The binder, a nanobody, covered a largely nonpolar patch on a phage repressor protein, formed by helical faces and the loops beside them, with charged residues at its rim. The structures and outcomes described here all came from computation, and none was measured experimentally.

Target sequence: MVVNTQKLKGKIVEKNTTQENVAKLCGMDRTTFYRKMKKGGDDFTIGEIHSMVSGIPLTKDEAMEIFF

Starting nanobody sequence: DVQLVESGGGLVQAGGSLRVSCAASGRTIDDLKIGWFRQAPGKEREFVAAILVRLDLSYYADSVKGRFTISRDSAKNTVYLQMNSLKPEDTAVYYCAAKDRSSGIRLRPNDRGAYWGQGTQVTVSS

Folding the sequences together gives this model.
């Protein structure tokens, strides 16, 4: 399993939001979100992924492409 | 505080089908990622399939794609692995594993951060 962080960044822009707003959805500050992205996304928790899929939002297909 | 119990294993002829179950208690499966692993004698435990239950997102090892289907029944707090077109090389003990919301998404074959069931034996004869 490999997180496609480039595709995640693209969807954040496409959905007219920011990484800062997404970090807030996940209950983390922007610095923590950036660090997890820089590490390739392996440190995102299950709860954080639930929040991103519902809050950005991502479709099921988009979530599969990004996180699976 | 999450307990997992596998059931439904047995002996089946090659080409046959079998469904194994992973019943969870302690937490709703909707908050979990649940995966199936298997281990044949003398071999390393290997990934089979996993589901992020709330989102109904599932993925599979290449060796089982198209033959196995993971699914959930939240009312029974249970995840299933439907195994079709079984082959002798599918013979193994099948384990379920779970990680909760606060855990990282990655689920590894010998993950000490996961909750593990006791396993259920699946034997596929020629």
């Amino acid at each position: 399993m490999v997180v496609n962080t480039q595709k995640l960044k693209g969807k954040i822009v496409e959905k007219n939001t920011t990484q800062e707003n997404v970090a807030k959805l996940c209950g983390m500050d922007r610095t923590t979100f950036y660090r997890k992205m820089k590490k390739g996304g392996d440190d995102f928790t299950i709860g954080e992924i639930h929040s991103m899929v519902s809050g950005i939002p991502l479709t099921k297909d988009e979530a599969m492409e990004i996180f699976f | 505080d999450v307990q997992l119990v596998e059931s439904g294993g047995g002996l089946v002829q090659a080409g046959g089908s079998l469904r194994v179950s992973c019943a969870a208690s302690g937490r709703t499966i909707d908050d979990l990622k649940i995966g199936w692993f298997r281990q044949a004698p003398g071999k390393e435990r290997e990934f089979v399939a996993a589901i992020l239950v709330r989102l109904d997102l599932s993925y599979y090892a290449d060796s089982v794609k198209g033959r196995f289907t993971i699914s959930r029944d939240s009312a029974k707090n249970t995840v299933y692995l439907q195994m079709n077109s079984l082959k002798p090389e599918d013979t193994a003990v099948y384990y379920c594993a779970a990680k909760d919301r606060s855990s990282g998404i990655r689920l590894r074959p010998n993950d000490r951060g996961a909750y593990w069931g006791q396993g259920t034996q699946v034997t596929v004869s020629s």

Residues are numbered sequentially along each chain, not by an antibody scheme. At the outset, the binder's CDR2 lay across target His50, Val53, Lys60, Met64 and Phe68, CDR3 made backbone hydrogen bonds along target Phe44 to Gly47, and CDR1 reached target Ile46. Each candidate introduced mutations into the parent sequence, the best binder up to that point, and was compared with it.

The first candidate paired p.Arg101Glu with p.Ser102Arg in CDR3. Arg101 had hydrogen-bonded to target Thr45, Gly47 and His50 and packed on Gly47, while Ser102 grazed Thr45. The predicted consequence for complex formation was negligible, and the parent stayed. Glu101 lost the His50 bond but kept the rest, and Arg102 remained peripheral, suggesting that positive charge at 101 was not essential.

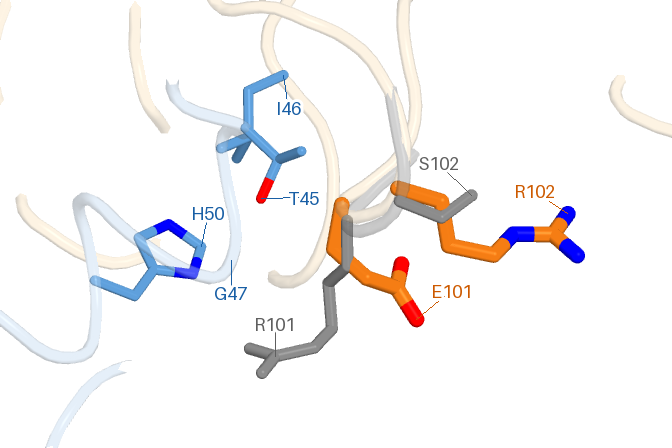
The p.Arg101Glu and p.Ser102Arg mutations near target Thr45, Ile46, Gly47 and His50, with old side chains in gray, new ones in orange and target residues in blue. In every panel, a dashed line is a polar contact in that particular model; a bond that most other predictions lack is treated as absent in the text.

Next, p.Ser58Met changed a CDR2 residue that brushed target Met64, and p.Arg101Ser shortened the side chain lying over target Gly47. Relative to the parent sequence, predicted binding deteriorated sharply. No reliable pose emerged. Serine may have been too short to cover Gly47, though the methionine could also have been responsible.

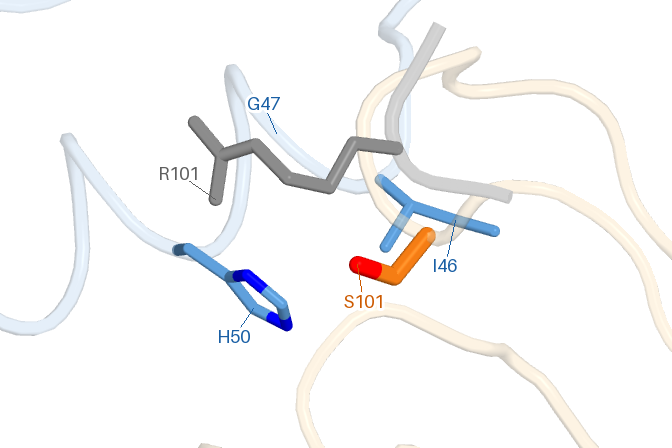
The p.Arg101Ser mutation, overlaid on the parent pose, near target Ile46, Gly47 and His50.

Another candidate combined p.Arg101Lys, at the contact with target Gly47 and His50, and p.Ser103Arg, where the backbone bonded to target Ile46. This binder was predicted to underperform the parent. Lys101 packed on Ile46 and kept the Gly47 backbone bond but lost Thr45 and His50, while Arg103 preserved its backbone bond. Either the lost contacts or the bulk at 103 might have mattered.

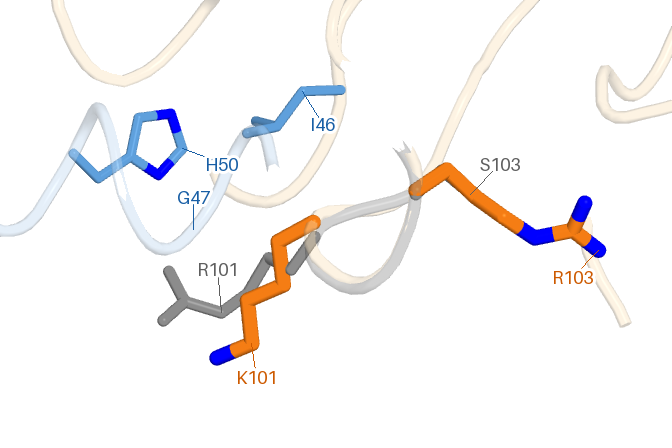
The p.Arg101Lys and p.Ser103Arg mutations near target Ile46, Gly47 and His50.

The mutation p.Leu55Met replaced a CDR2 leucine resting on target His50 and Val53, and p.Ser103Asn revisited the backbone partner of target Ile46. The computed effect on complex formation was a loss. Both new residues kept the old contacts, which therefore did not explain the decline.

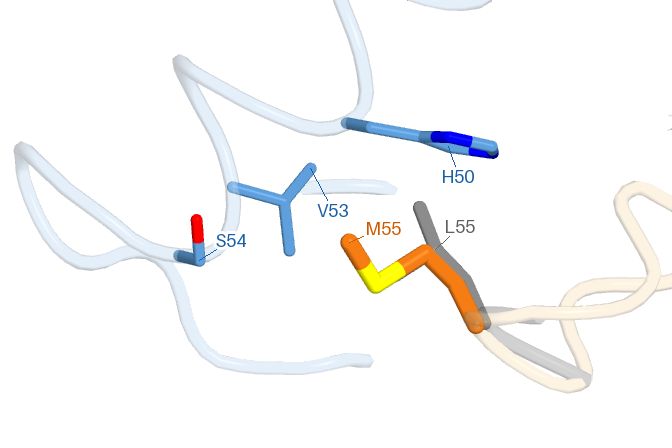
The p.Leu55Met mutation near target His50, Val53 and Ser54.

With p.Lys33Phe and p.Leu55Lys, a ring replaced the CDR1 lysine on target Ile46, and a charge replaced the leucine on target His50 and Val53. Modelled binding fell far below that of the parent sequence. The complex could not be placed with confidence, perhaps because the charge met a nonpolar surface or the ring crowded Ile46.

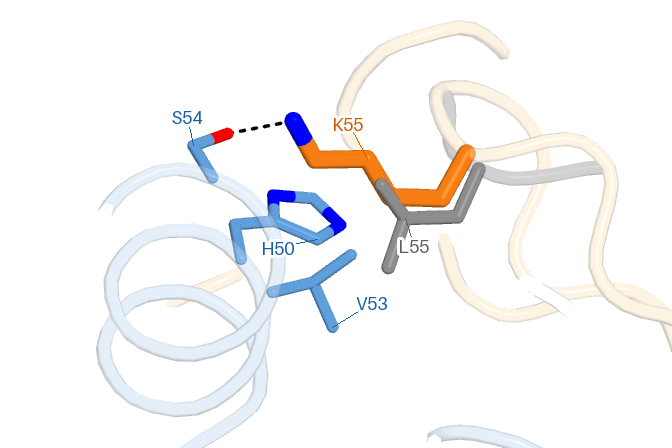
The p.Leu55Lys mutation near target His50, Val53 and Ser54.

On its own, p.Arg101Tyr exchanged the arginine over target Gly47 and His50 for an aromatic residue. The binder bearing it was predicted to perform far worse than the parent. It had no dependable pose, suggesting that a rigid ring fitted poorly where a flexible chain had followed the target backbone.

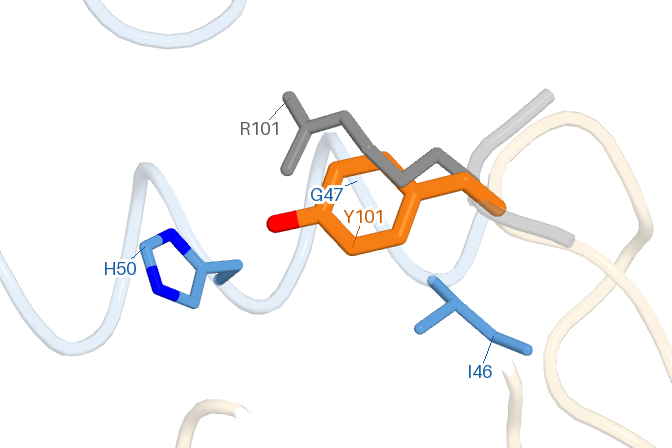
The p.Arg101Tyr mutation near target Ile46, Gly47 and His50.

The pair p.Leu57Glu and p.Lys99Trp altered a CDR2 leucine packed on target Lys60, Met64 and Phe68, and a CDR3 lysine that skimmed target Ile46. The predicted result was a large loss in complex formation. The pose became uncertain. Burying a carboxylate beside methionine and phenylalanine was plausibly costly, although the tryptophan's share was unknown.

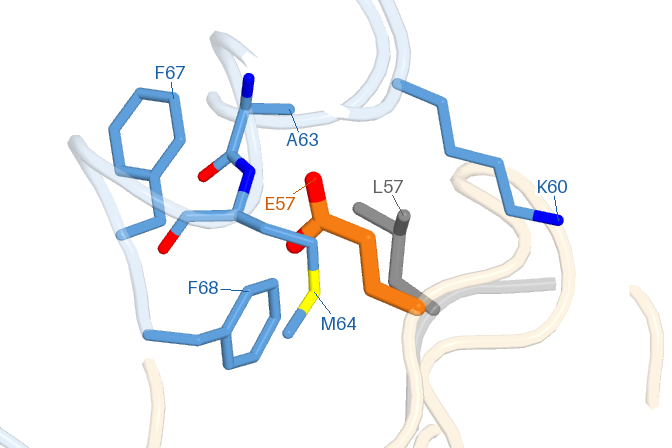
The p.Leu57Glu mutation, overlaid on the parent pose, near target Lys60, Met64 and Phe68.

Then p.Leu57Tyr and p.Arg101Phe put rings in place of the leucine on target Lys60, Met64 and Phe68 and the arginine on target Gly47. Against the parent sequence, computed binding worsened greatly. No trustworthy pose was found. Since tyrosine at 101 had done the same unaided, phenylalanine might have sufficed, leaving the effect of Tyr57 unresolved.

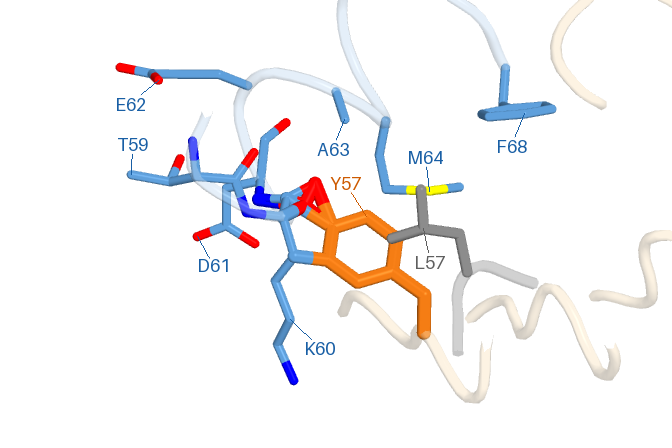
The p.Leu57Tyr mutation near target Lys60, Ala63, Met64 and Phe68.

The mutations p.Ser58Thr and p.Lys99Phe changed residues in faint contact with target Met64 and Ile46, respectively. This binder was predicted to perform like the parent, which was retained. Both contacts stayed faint, but the pose shifted. Binder Lys33 moved from target Ile46 to Phe68, Tyr59 reached target Met64, and Asp100 made a backbone bond with target Ile46. Meanwhile, Leu52 left target His50 and Asp56 lost its salt bridge to target Lys60. Gains and losses apparently cancelled.

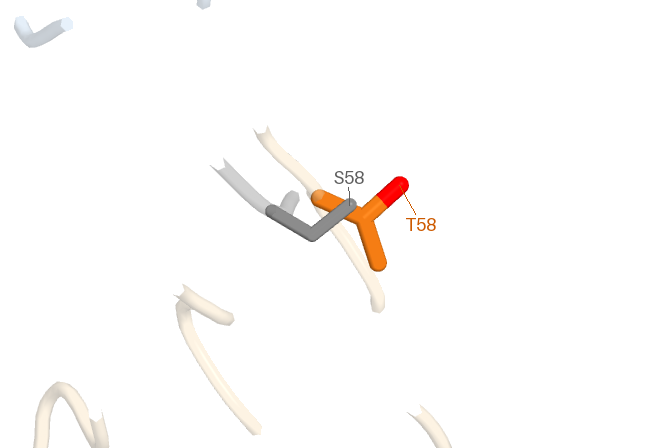
The p.Ser58Thr mutation, with no target residue close enough to be drawn.

The single mutation p.Leu55Asp made the residue on target His50 and Val53 short and acidic. The modelled consequence was a severe loss in complex formation. No convincing pose remained. Together with the lysine candidate, this suggested that the site needed nonpolar packing and tolerated charge poorly.

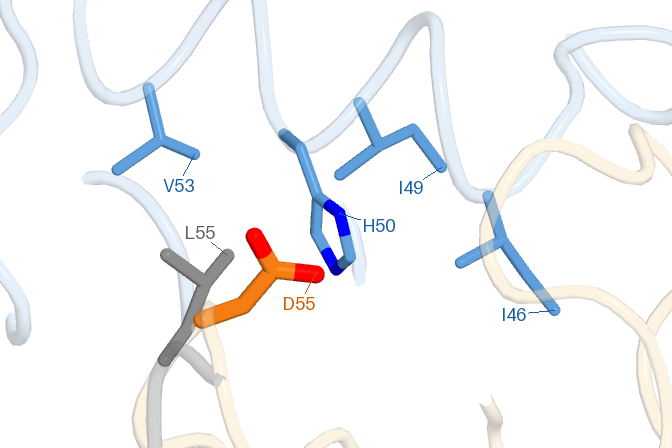
The p.Leu55Asp mutation, overlaid on the parent pose, near target His50 and Val53.

Next came p.Asp31Gln, at a CDR1 residue that grazed target Ile46, and p.Leu52Arg, at a CDR2 leucine nestled among target Ile46, His50 and Phe68. Relative to the parent sequence, predicted binding declined steeply. The binder had no well-defined placement. Arginine was the likelier cause, since it brought a large charged group into a mostly hydrophobic site.

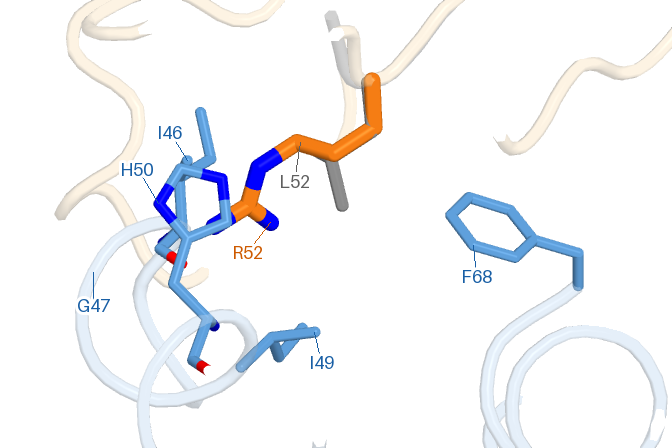
The p.Leu52Arg mutation, overlaid on the parent pose, near target Ile46, His50 and Phe68.

The same leucine was changed by p.Leu52Gln, alongside p.Arg106Lys at a CDR3 residue just reaching target Asp42. The binder bearing both was expected to underperform the parent by a wide margin. Its pose was also unreliable. Even an uncharged polar group seemed unwelcome at 52, though neither substitution there was examined alone.

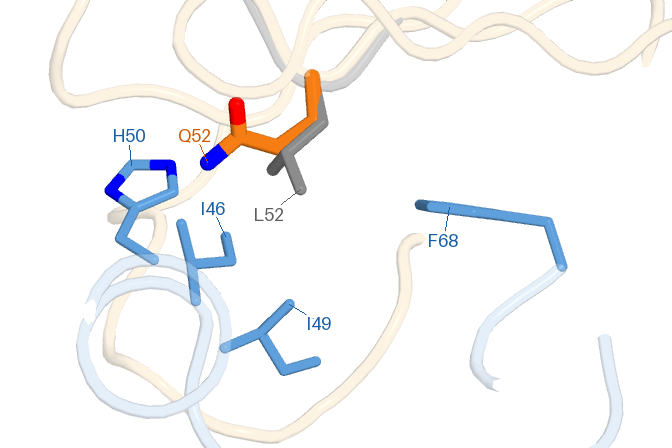
The p.Leu52Gln mutation, overlaid on the parent pose, near target Ile46, His50 and Phe68.

In another candidate, p.Lys33Leu replaced the lysine on target Ile46, and p.Gly104Ser added a side chain where CDR3 skirted target Phe44, Thr45 and Ile46. The predicted effect on complex formation was a gain, and this became the parent sequence. Leu33 still packed on Ile46, and Ser104 additionally brushed target Asp42. Leucine may have suited the nonpolar neighbor, or serine may have steadied the loop.

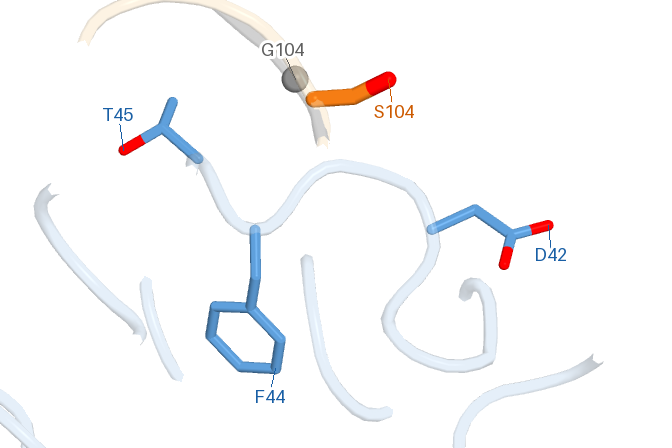
The p.Gly104Ser mutation near target Asp42, Phe44 and Thr45.

On that background, p.Tyr59Arg changed a CDR2 tyrosine lying on target Met1 and Phe68, while p.Arg101Lys changed the arginine bonded to target Thr45, Ile46, Gly47 and His50. Computed binding improved over the parent sequence, and both mutations were carried forward. Arg59 kept the tyrosine's partners. Lys101 held the backbone bonds but gave up the His50 bond and Gly47 packing. Elsewhere, binder Leu33 reached target Phe68 and Leu57 reached target Ala63, so closer packing may have helped. Lys101 had also appeared in a poorer candidate, so its value remained unclear.

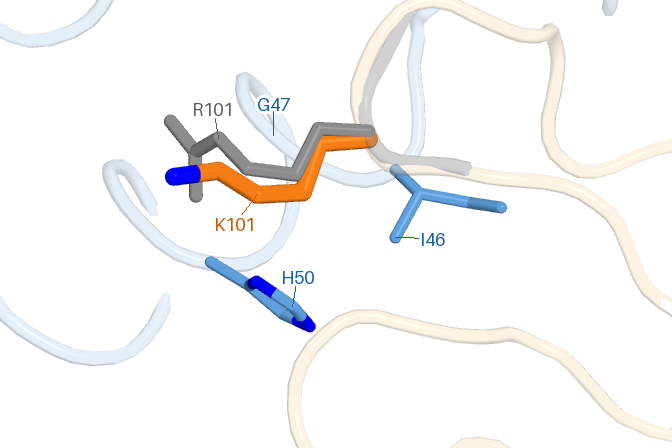
The p.Arg101Lys mutation near target Ile46, Gly47 and His50.

The mutation p.Leu32Trp enlarged a CDR1 residue with no steady target contact. This binder was predicted to match the parent, which stayed in place. Trp32 likewise found no lasting partner, so its bulk probably added nothing. Binder Asp56 stopped packing on target Lys60 and Lys101 lost its bond to target Thr45, without evident cost.

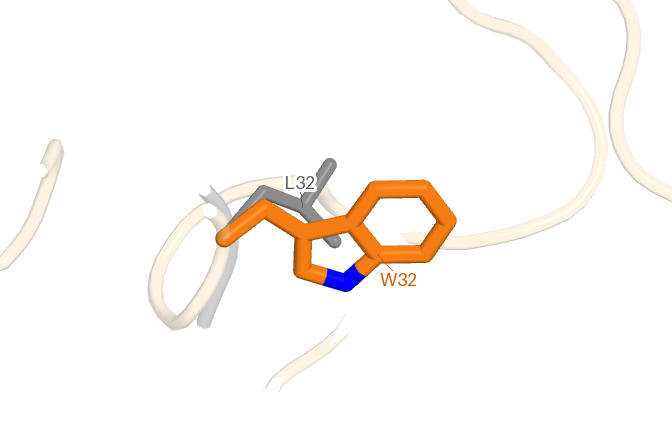
The p.Leu32Trp mutation, with no target residue near enough to be shown.

With p.Leu33Ala, the leucine spanning target Ile46 and Phe68 was trimmed to a methyl group. The modelled consequence for complex formation was a loss, and leucine was kept. Ala33 touched Ile46 but no longer Phe68. Binder Ser104 and Ile105 picked up target Asp43 and Met1, respectively, but this apparently did not make up for the missing nonpolar bulk.

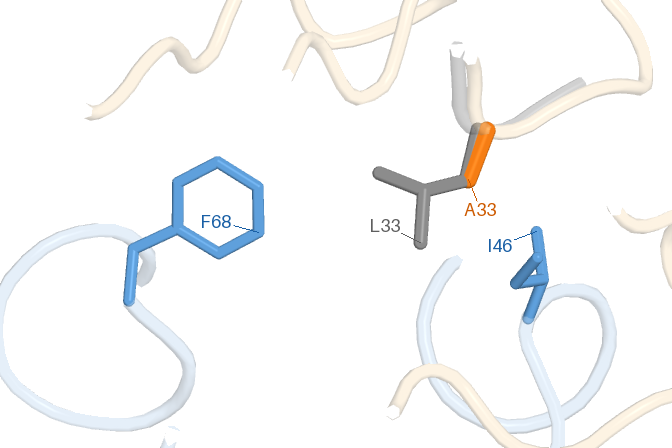
The p.Leu33Ala mutation near target Ile46 and Phe68.

The mutation p.Ile105Leu moved the branch point of a CDR3 residue that packed on target Ile49 and Phe68 and made a backbone bond with target Phe44. Relative to the parent sequence, predicted binding improved, and the mutation was adopted. Leu105 lost that bond but packed on target Met1, Ile46, Ile49, Phe67 and Phe68. Binder Arg106 shifted its salt bridge from target Asp42 to Asp43 and bonded to the Asp42 backbone, while Leu33 left target Ile46. Leucine's shape probably filled the hydrophobic hollow more fully.

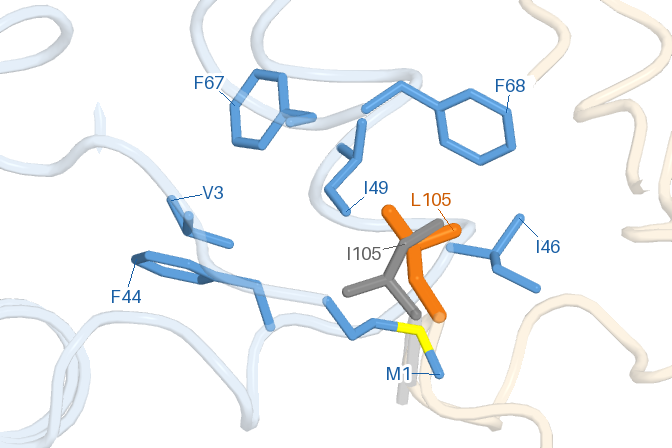
The p.Ile105Leu mutation among target Met1, Phe44, Ile46, Ile49, Phe67 and Phe68.

The best design overall carried p.Lys33Leu, p.Tyr59Arg, p.Arg101Lys, p.Gly104Ser and p.Ile105Leu. It was predicted to bind far better than the starting nanobody, with a confidently modelled interface.

Final nanobody sequence: DVQLVESGGGLVQAGGSLRVSCAASGRTIDDLLIGWFRQAPGKEREFVAAILVRLDLSRYADSVKGRFTISRDSAKNTVYLQMNSLKPEDTAVYYCAAKDKSSSLRLRPNDRGAYWGQGTQVTVSS

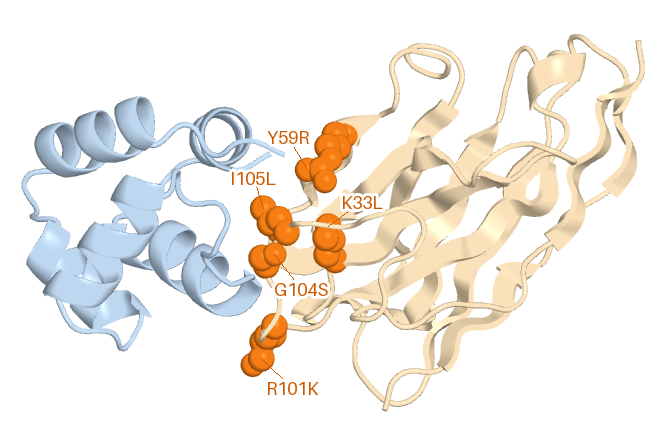
The whole final complex, with the target in pale blue, the binder in pale orange and side chains differing from the start as orange spheres.

Overall, the predictions favored aliphatic side chains over the target's nonpolar patch. Leucine suited binder positions 33, 52, 57 and 105 around target Phe68, and position 55 against target His50 and Val53. The clearest single-mutation evidence came from 33, 55 and 105. Binder positions 101 and 103 supplied backbone bonds to target Ile46 and Gly47, with 101 accepting long, flexible side chains. Charged partners sat at the rim, where binder Asp56 met target Lys60 and Arg106 met target Asp43. The models argued against charged or polar residues at 52, 55 and 57, rings at 101 and a very small side chain at 33, and offered no reward for extra bulk at positions that scarcely reached the target.